Reading an antibody interface on a bacterial lipoprotein, one replacement at a time

The target is a lipoprotein from the bacterium Acidicapsa, and the stretch used here may be only one domain of it. The binder is an antibody Fv, a heavy-chain variable domain paired with a light-chain one. Structures and outcomes alike are computed, not measured: each effect comes from how a structure prediction model scores the interface, and real binding is unknown.

Target sequence: MSGCPEMTFEGLSAEKYASLLDAAQAQGLQLTGDAGSTSYQGMDFTWNYDQASGTLTIHCAEKPFFVPCNMIEQKIRALLG

Starting design: VH: EVQLVESGGGLVQPGGSLRLSCAASEFTANDDILSWVRQAPGKGLEWVSVINDFPKRYYADSVKGRFTISRDNSKNTLYLQMNSLRAEDTGVYYCARYNLFIFDYWGQGTLVTVSS VL: DIQMTQSPSSLSASVGDRVTITCQASQDIKKSLNWYQQKPGKAPKLLIFDTTKLMTGVPSRFSASGSGTDFTFTISSLQPEDIATYYCHQFRSRSLTFGQGTRLEIK

Backbone model:
């Protein structure tokens, strides 16, 4: 099962990125640092935050077959506020 | 809290049809993924079908071509149309909600009996 | 399809005992495994999700561990209200399979 296209979010200050990490931890995701990989409920994510450009890229490499990519994107955007 | 209530079960002859309904008290239909899971008497749980918000519909091989899952978001209701029923379809049918990333709410089930 | 094999199929234990149930997947499912409790005549109830995470309101005597193909569910001190059938459930593959269940009784 292939995942989703890479998502790019721009204009993220360090403070806003820290808020995203806090929101993710409130959902039970264990995220640390500016880049990494994690698995959560059958989804495999990688992410990279470049503080200099304020750019966050997120890639869902694998997901449960019944979860649409647009739902994943919507949930991430909701966490960003 | 979400409550799910199934209905429409009953006794039916092999080859017959039934339509199950699952009504929700606080259904947030936009993001919810909904599923049917069944349990034959004295047996374990078996996944039957799942529908997402787009909607895309998925079925276990044992029911594909005979069962149709659907939803009516304006009524907060999930349906399972069961055609060409067989004795092995007998069981309690539960509806369940996939909230964000988990199946966290289940109904109490409705009994379907397929017998001559 | 990924097969899920639970052991044991049934278990009798005394109040206060430590109870251990295992679940083995036929293929690597990483941490995509949930544990459900089903009391007689009731719907299943999710206790533990994503291999180790307790649902809100689940007593701390319940715990679980594992990854890959081998998973363990533990009740540290069995209570009378824990009489139930317990199921593991994988959601990594299209088959969405449950284990066959472990029926737990008090001696």
């Amino acid at each position: 099962m292939s995942g989703c296209p890479e998502m790019t979010f721009e204009g993220l200050s360090a403070e806003k990125y820290a808020s995203l990490l806090d929101a993710a931890q409130a959902q039970g995701l264990q995220l640390t640092g500016d880049a990494g990989s994690t698995s959560y409920q059958g989804m495999d994510f990688t992410w990279n935050y470049d503080q200099a450009s304020g750019t966050l890229t997120i890639h869902c490499a694998e997901k449960p077959f019944f979860v649409p990519c647009n739902m994943i994107e919507q949930k991430i955007r909701a966490l960003l506020g | 809290e979400v409550q799910l209530v199934e209905s429409g079960g009953g006794l039916v002859q092999p080859g017959g049809s039934l339509r199950l309904s699952c009504a929700a008290s606080e259904f947030t239909a936009n993001d919810d993924i909904l599923s049917w899971v069944r349990q034959a008497p004295g047996k374990g749980l078996e996944w039957v079908s799942v529908i997402n918000d787009f909607p895309k519909r998925y079925y276990a091989d044992s029911v594909k071509g005979r069962f149709t899952i659907s939803r009516d978001n304006s009524k907060n209701t999930l349906y399972l149309q069961m055609n060409s029923l067989r004795a092995e379809d007998t069981g309690v049918y539960y509806c369940a909600r996939y909230n964000l990333f988990i199946f966290d709410y289940w109904g109490q089930g409705t009994l379907v009996t397929v017998s001559s | 399809d990924i097969q899920m094999t639970q052991s044991p199929s049934s278990l009798s234990a005394s109040v206060g005992d430590r109870v251990t149930i295992t679940c083995q997947a036929s293929q690597d499912i990483k941490k995509s495994l949930n544990w459900y409790q089903q009391k007689p005549g009731k719907a299943p109830k999710l206790l533990i999700f994503d291999t180790t995470k307790l649902m809100t309101g689940v007593p701390s005597r319940f715990s679980a561990s594992g990854s890959g193909t081998d998973f363990t569910f533990t009740i540290s001190s069995l209570q009378p209200e824990d009489i139930a059938t317990y199921y593991c459930h994988q959601f990594r593959s299209r088959s969405l399979t449950f284990g066959q269940g472990t029926r737990l009784e008090i001696k």

Residues are numbered sequentially along each chain. The target site centers on a loop, Lys63 to Pro68, that exposes Phe65 and Phe66 and leads into a helix carrying Asn70, Met71, Ile72 and Lys75. Beside it lies a strand-and-loop stretch from Ser39 to Asp44, with Gly28 nearby. The site is therefore greasy in the middle, with charged residues such as Asp44, Glu62 and Lys75 around it.

In the starting model, the heavy chain covers the greasy part. Trp47, Val50, Tyr58, Tyr98 and Phe103 surround the target's two phenylalanines, and the side chains of Asn52 and Tyr58 hydrogen-bond to the backbone of Phe66 and Phe65. The light chain covers the polar side, where Lys30 and Arg92 form salt bridges with Asp44.

Round 1 pairs two light-chain replacements, F49V and R94G. The pair is predicted to bind about as well as the starting design, which stays the best design so far. Phe49, a framework residue, makes only light contact with the target's Tyr40 and Gln41, and Val49 keeps a light touch on Gln41. Arg94, in CDR-L3, lies against Phe65, and Gly94 nearly gives that up. Probably neither side chain contributes much in this setting.

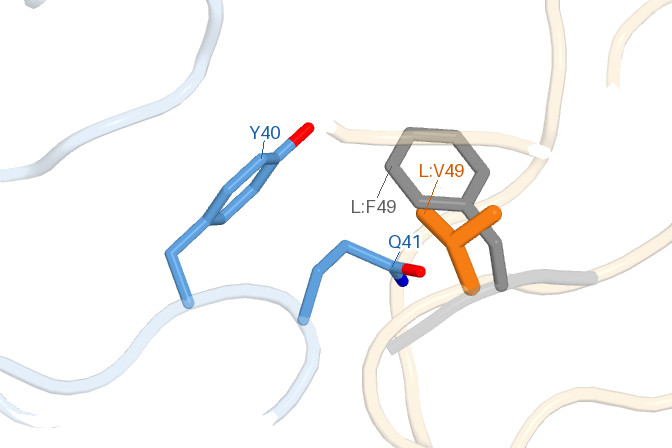
Light-chain F49V with the target's Tyr40 and Gln41; the old side chain is gray, the new one orange and the target's residues blue. Dashes in these pictures mark polar contacts in a single prediction; the text follows the consensus of the predictions, so the two can differ.

Round 2 is light-chain R92H. The prediction is again about level, so the starting design is kept. Arg92, in CDR-L3, forms salt bridges with Asp44 and Glu62, while His92 only grazes Gly42 and Glu62. Losing two salt bridges at so little cost suggests that they add little here, perhaps because charges exposed to water gain less from pairing.

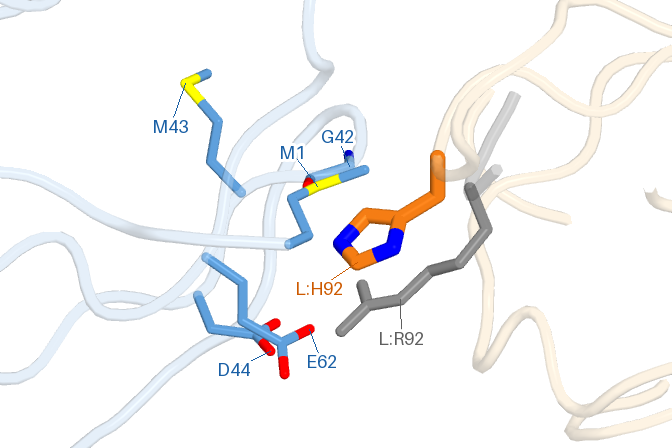
Light-chain R92H with the target's Met1, Gly42, Met43, Asp44 and Glu62.

Round 3 is light-chain D50S, and it too is predicted to bind about equally well; nothing is carried forward. Asp50, in CDR-L2, lies against Tyr40 and Gln41, and its side chain hydrogen-bonds to the backbone of Gln41. Ser50 still has a hydrogen bond to Gln41, now from its own backbone, and heavy-chain Leu100 gains contact with Ile72. The link to Gln41 survives in another form, which may be why the change is tolerated.

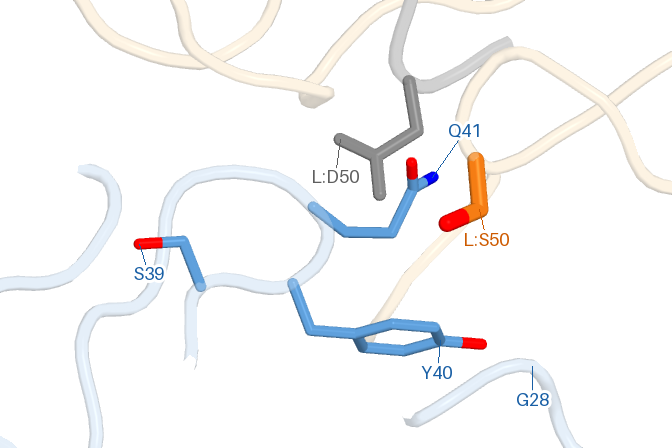
Light-chain D50S with the target's Gly28, Ser39, Tyr40 and Gln41.

Round 4 is heavy-chain I33W, which is predicted to bind worse and is set aside. Ile33, in CDR-H1, nestles against Phe66, Val67 and Met71. The model cannot settle on a position for Trp33. Both side chains are greasy, so the likely problem is size: tryptophan is much bulkier than isoleucine.

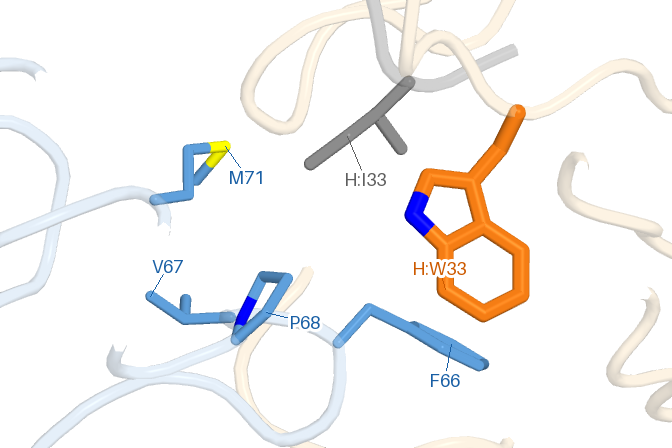
Heavy-chain I33W with the target's Phe66, Val67, Pro68 and Met71.

Round 5 is light-chain S93G. It is predicted to bind better and becomes the best design so far. Residue 93, in CDR-L3, only brushes Phe65 both before and after. Elsewhere, the backbone of Asp50 gains a hydrogen bond to Gln41, while Arg94 loses its contact with Phe65. These contacts do not fully explain the gain. Glycine's flexibility may let the loop settle more comfortably, but that is a guess.

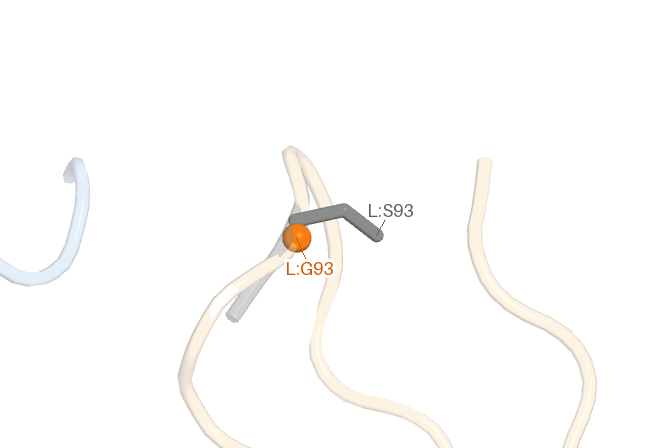
Light-chain S93G, with no target residue close enough to be drawn.

Round 6 joins two light-chain replacements, K31T and L96T. Together they are predicted to bind better, and both are carried forward. Lys31, in CDR-L1, has no lasting contact with the target, whereas Thr31 lightly touches Ser39 and Tyr40. Leu96, in CDR-L3, covers Phe65 and Phe66, and the smaller Thr96 keeps only Phe65. The backbones of Gly93 and Phe65 now hydrogen-bond to each other, and Arg92 loses its salt bridge with Glu62. The new backbone bond may help, but the round cannot say which replacement matters.

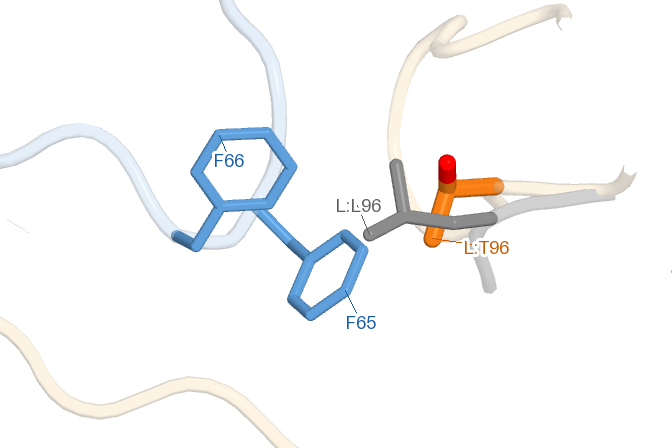
Light-chain L96T with the target's Phe65 and Phe66.

Round 7 is light-chain F49L, predicted to bind worse and not kept. Leu49 lies against Gln41 just as Phe49 does, so the direct contact hardly explains the drop. Arg92 regains its salt bridge with Glu62, but Asp50's backbone loses its hydrogen bond to Gln41, which may be part of the cost. F49V brought no such penalty in Round 1, though it came with R94G and in a design that lacked this bond.

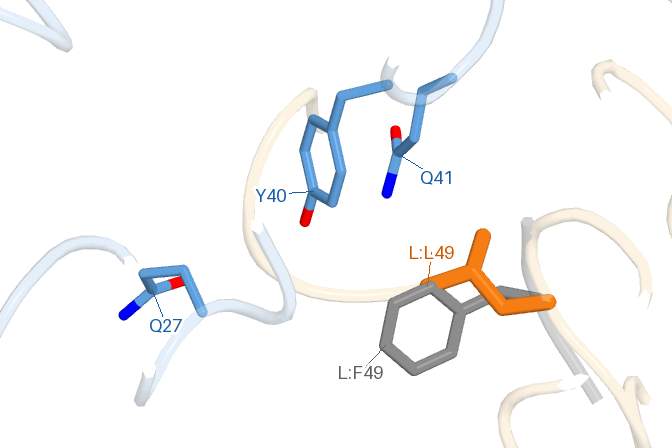
Light-chain F49L with the target's Gln27, Tyr40 and Gln41.

Round 8 combines heavy-chain F101G with light-chain T96L. The pair is predicted to bind far worse, and the best design so far stands. Phe101, in CDR-H3, lies against Gln27 and Tyr40; Gly101 has no side chain and just grazes Gln41. Neighboring Leu100 also loses Met43, Val67 and Ile72. Leu96, by contrast, gains Phe66 while keeping Phe65. The losses are on the heavy-chain side, which points toward the missing aromatic ring, but the two replacements are not tested apart.

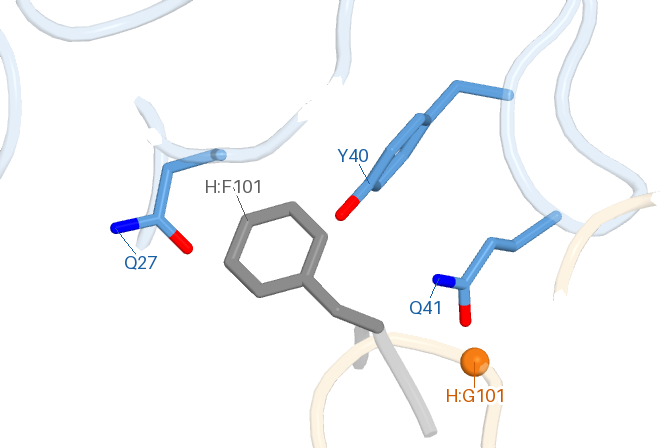
Heavy-chain F101G with the target's Gln27, Tyr40 and Gln41.

Round 9 returns to light-chain position 92 with R92Y. The predicted binding is essentially unchanged, and Arg92 stays. Its salt bridge with Asp44 gives way to a hydrogen bond from Tyr92 to the same residue, and contact with Glu62 persists. As with histidine, a full positive charge does not seem essential here.

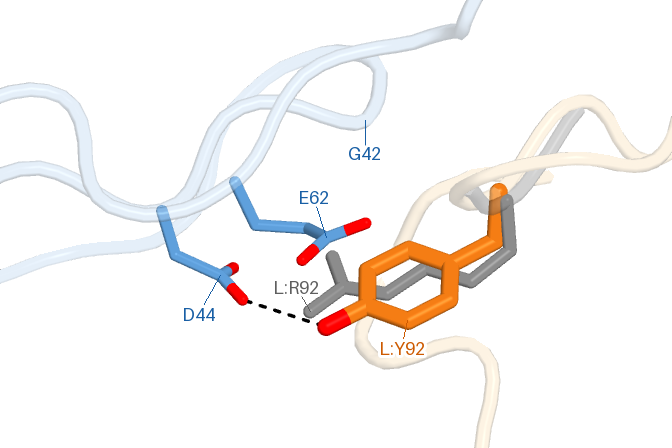
Light-chain R92Y with the target's Gly42, Asp44 and Glu62.

Round 10 is light-chain K53G. It is predicted to bind worse, so Lys53 remains. This CDR-L2 lysine lies along Gly28, and Gly53 has no lasting contact with the target. Asp50's backbone again loses its hydrogen bond to Gln41, although Arg94 picks up Met1. The simplest inference is that the long lysine side chain supplies contact that glycine cannot.

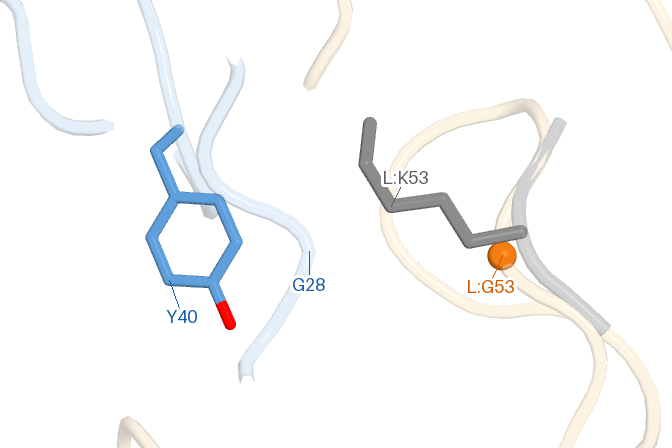
Light-chain K53G with the target's Gly28 and Tyr40.

Round 11 is light-chain T31Y, which is predicted to bind worse and goes no further. Thr31 lightly touches Ser39 and Tyr40; Tyr31 holds no steady contact at all. Lys53 now hydrogen-bonds through its side chain to the backbone of Gly28, and Arg92 regains Glu62. Against that, the backbone hydrogen bonds of Asp50 to Gln41 and of Gly93 to Phe65 both vanish. Tyrosine's bulk may be disturbing its surroundings.

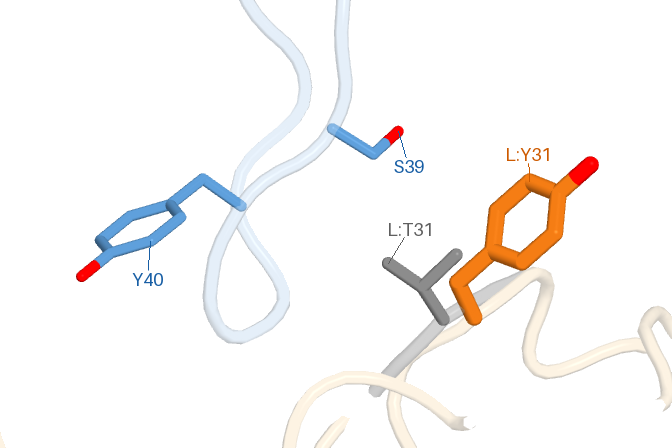
Light-chain T31Y with the target's Ser39 and Tyr40.

Round 12 makes two neighboring light-chain replacements, K30T and T31N. The result is predicted to bind far worse, and neither is kept. Lys30 forms a salt bridge with Asp44, while uncharged Thr30 can only graze Ser39. Asn31 touches Ser39 lightly but no longer Tyr40. Phe49 and Lys53 gain contacts with Gly28, yet Asp50's backbone bond to Gln41 is lost. Losing the charge pair is a plausible cause, though T31N may share the blame.

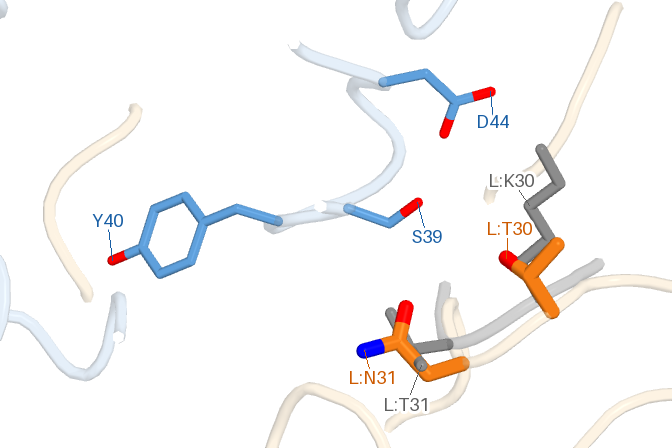
Light-chain K30T and T31N with the target's Ser39, Tyr40 and Asp44.

Round 13 pairs heavy-chain I102V with light-chain F91D. The prediction is far worse, and the best design so far is unchanged. Ile102 makes no steady contact, and Val102 only skims Gln41. Phe91, in CDR-L3, rests against Gln41 and Gly42, where Asp91 has just faint contact. Heavy-chain Leu100 also loses Met43 and Val67. Swapping an aromatic ring for a small charged group is the more drastic change, but the pair leaves the cause open.

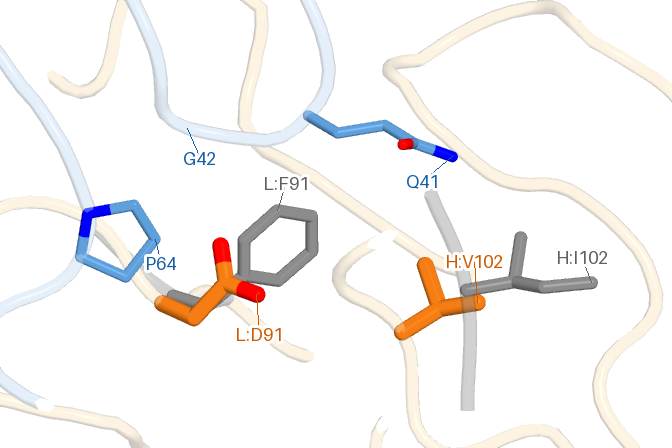
Light-chain F91D and heavy-chain I102V with the target's Gln41, Gly42 and Pro64.

Round 14 is heavy-chain L100D. It is predicted to bind better and is carried forward. Leu100, in CDR-H3, lies against Met43, Val67 and Ile72; Asp100 gives up that greasy contact for a salt bridge with Lys75. Around it, Tyr98 gains Met71, and Phe101 gains Gln41 and Met43, while Ile33 and Asn52 lose some contacts. An acidic residue facing a lysine is a sensible match of charge, and that probably contributes.

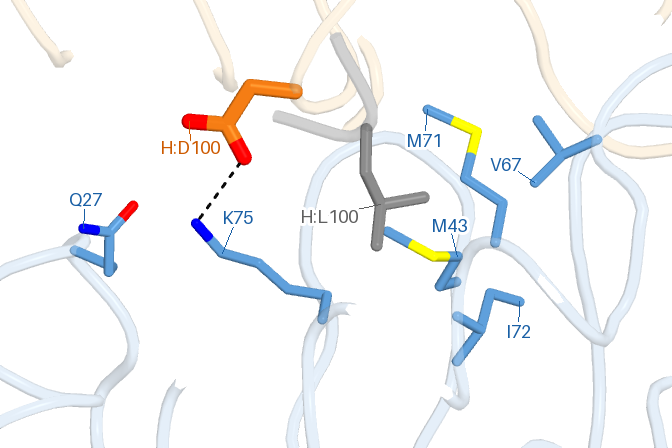
Heavy-chain L100D with the target's Gln27, Met43, Val67, Met71, Ile72 and Lys75.

Round 15 combines two heavy-chain replacements, F54L and Y98H. Together they are predicted to bind far worse, and neither is adopted. Phe54, in CDR-H2, lies against Pro68 and Asn70, and Leu54 keeps only Pro68. Tyr98 covers Phe66, Val67 and Met71, and His98 keeps only Phe66. Ile33 and Asn52 regain contacts, but light-chain Phe49 and Asp50 lose some. Smaller, less greasy cover may be the reason, with the two shares unknown.

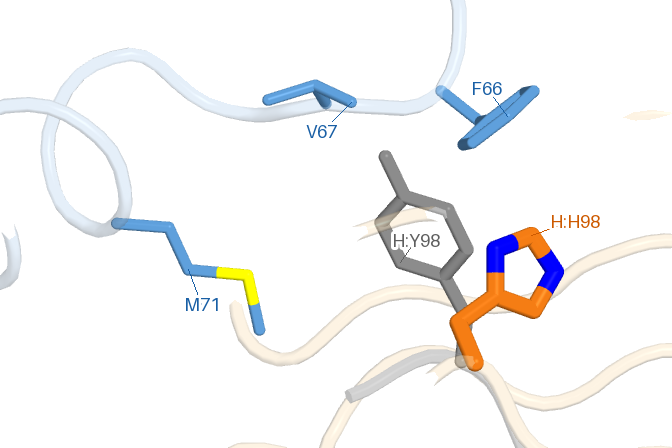
Heavy-chain Y98H with the target's Phe66, Val67 and Met71.

The best design overall is therefore the one from Round 14. It carries heavy-chain L100D and light-chain K31T, S93G and L96T, and is predicted to bind far better than the starting design.

Final design: VH: EVQLVESGGGLVQPGGSLRLSCAASEFTANDDILSWVRQAPGKGLEWVSVINDFPKRYYADSVKGRFTISRDNSKNTLYLQMNSLRAEDTGVYYCARYNDFIFDYWGQGTLVTVSS VL: DIQMTQSPSSLSASVGDRVTITCQASQDIKTSLNWYQQKPGKAPKLLIFDTTKLMTGVPSRFSASGSGTDFTFTISSLQPEDIATYYCHQFRGRSTTFGQGTRLEIK

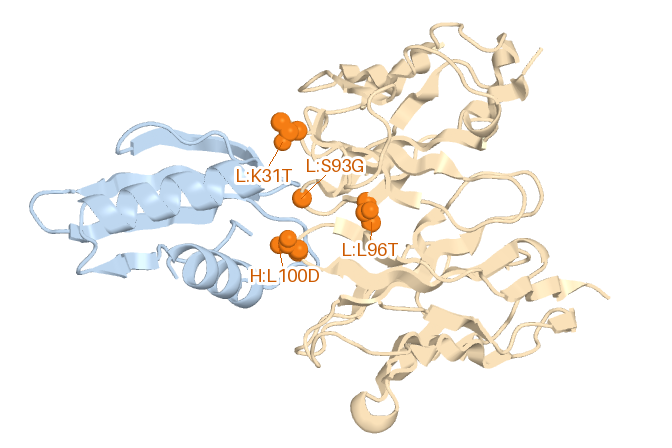
The whole final complex, with the target pale blue, the binder pale orange and the side chains that differ from the start shown as orange spheres.

What does this target want from a binder? The predictions favor a greasy, largely aromatic heavy-chain surface around Phe65 and Phe66. Trp47, Val50, Tyr58 and Phe103 supply part of it and are never varied, so their importance is inferred from contact alone. Phe54, Tyr98 and Phe101 appear worth keeping, though each was replaced only alongside another residue. Position 33 does not favor tryptophan, and position 100 favors an acidic side chain facing Lys75.

On the light chain, the predictions favor lysine at 53 over glycine, glycine at 93 over serine, and threonine at 31 over tyrosine. Phenylalanine at 49 does better than leucine, while the valine result is less clear. Lysine at 30, facing Asp44, and phenylalanine at 91 also look valuable, but their evidence comes from paired replacements, as does the case for threonine at 96. Position 92 is forgiving: arginine, histidine and tyrosine come out about level. Position 50 accepted serine in the starting design. The things to avoid are oversized side chains at heavy-chain 33 and light-chain 31 and, more tentatively, the loss of aromatic cover or of the charge facing Asp44.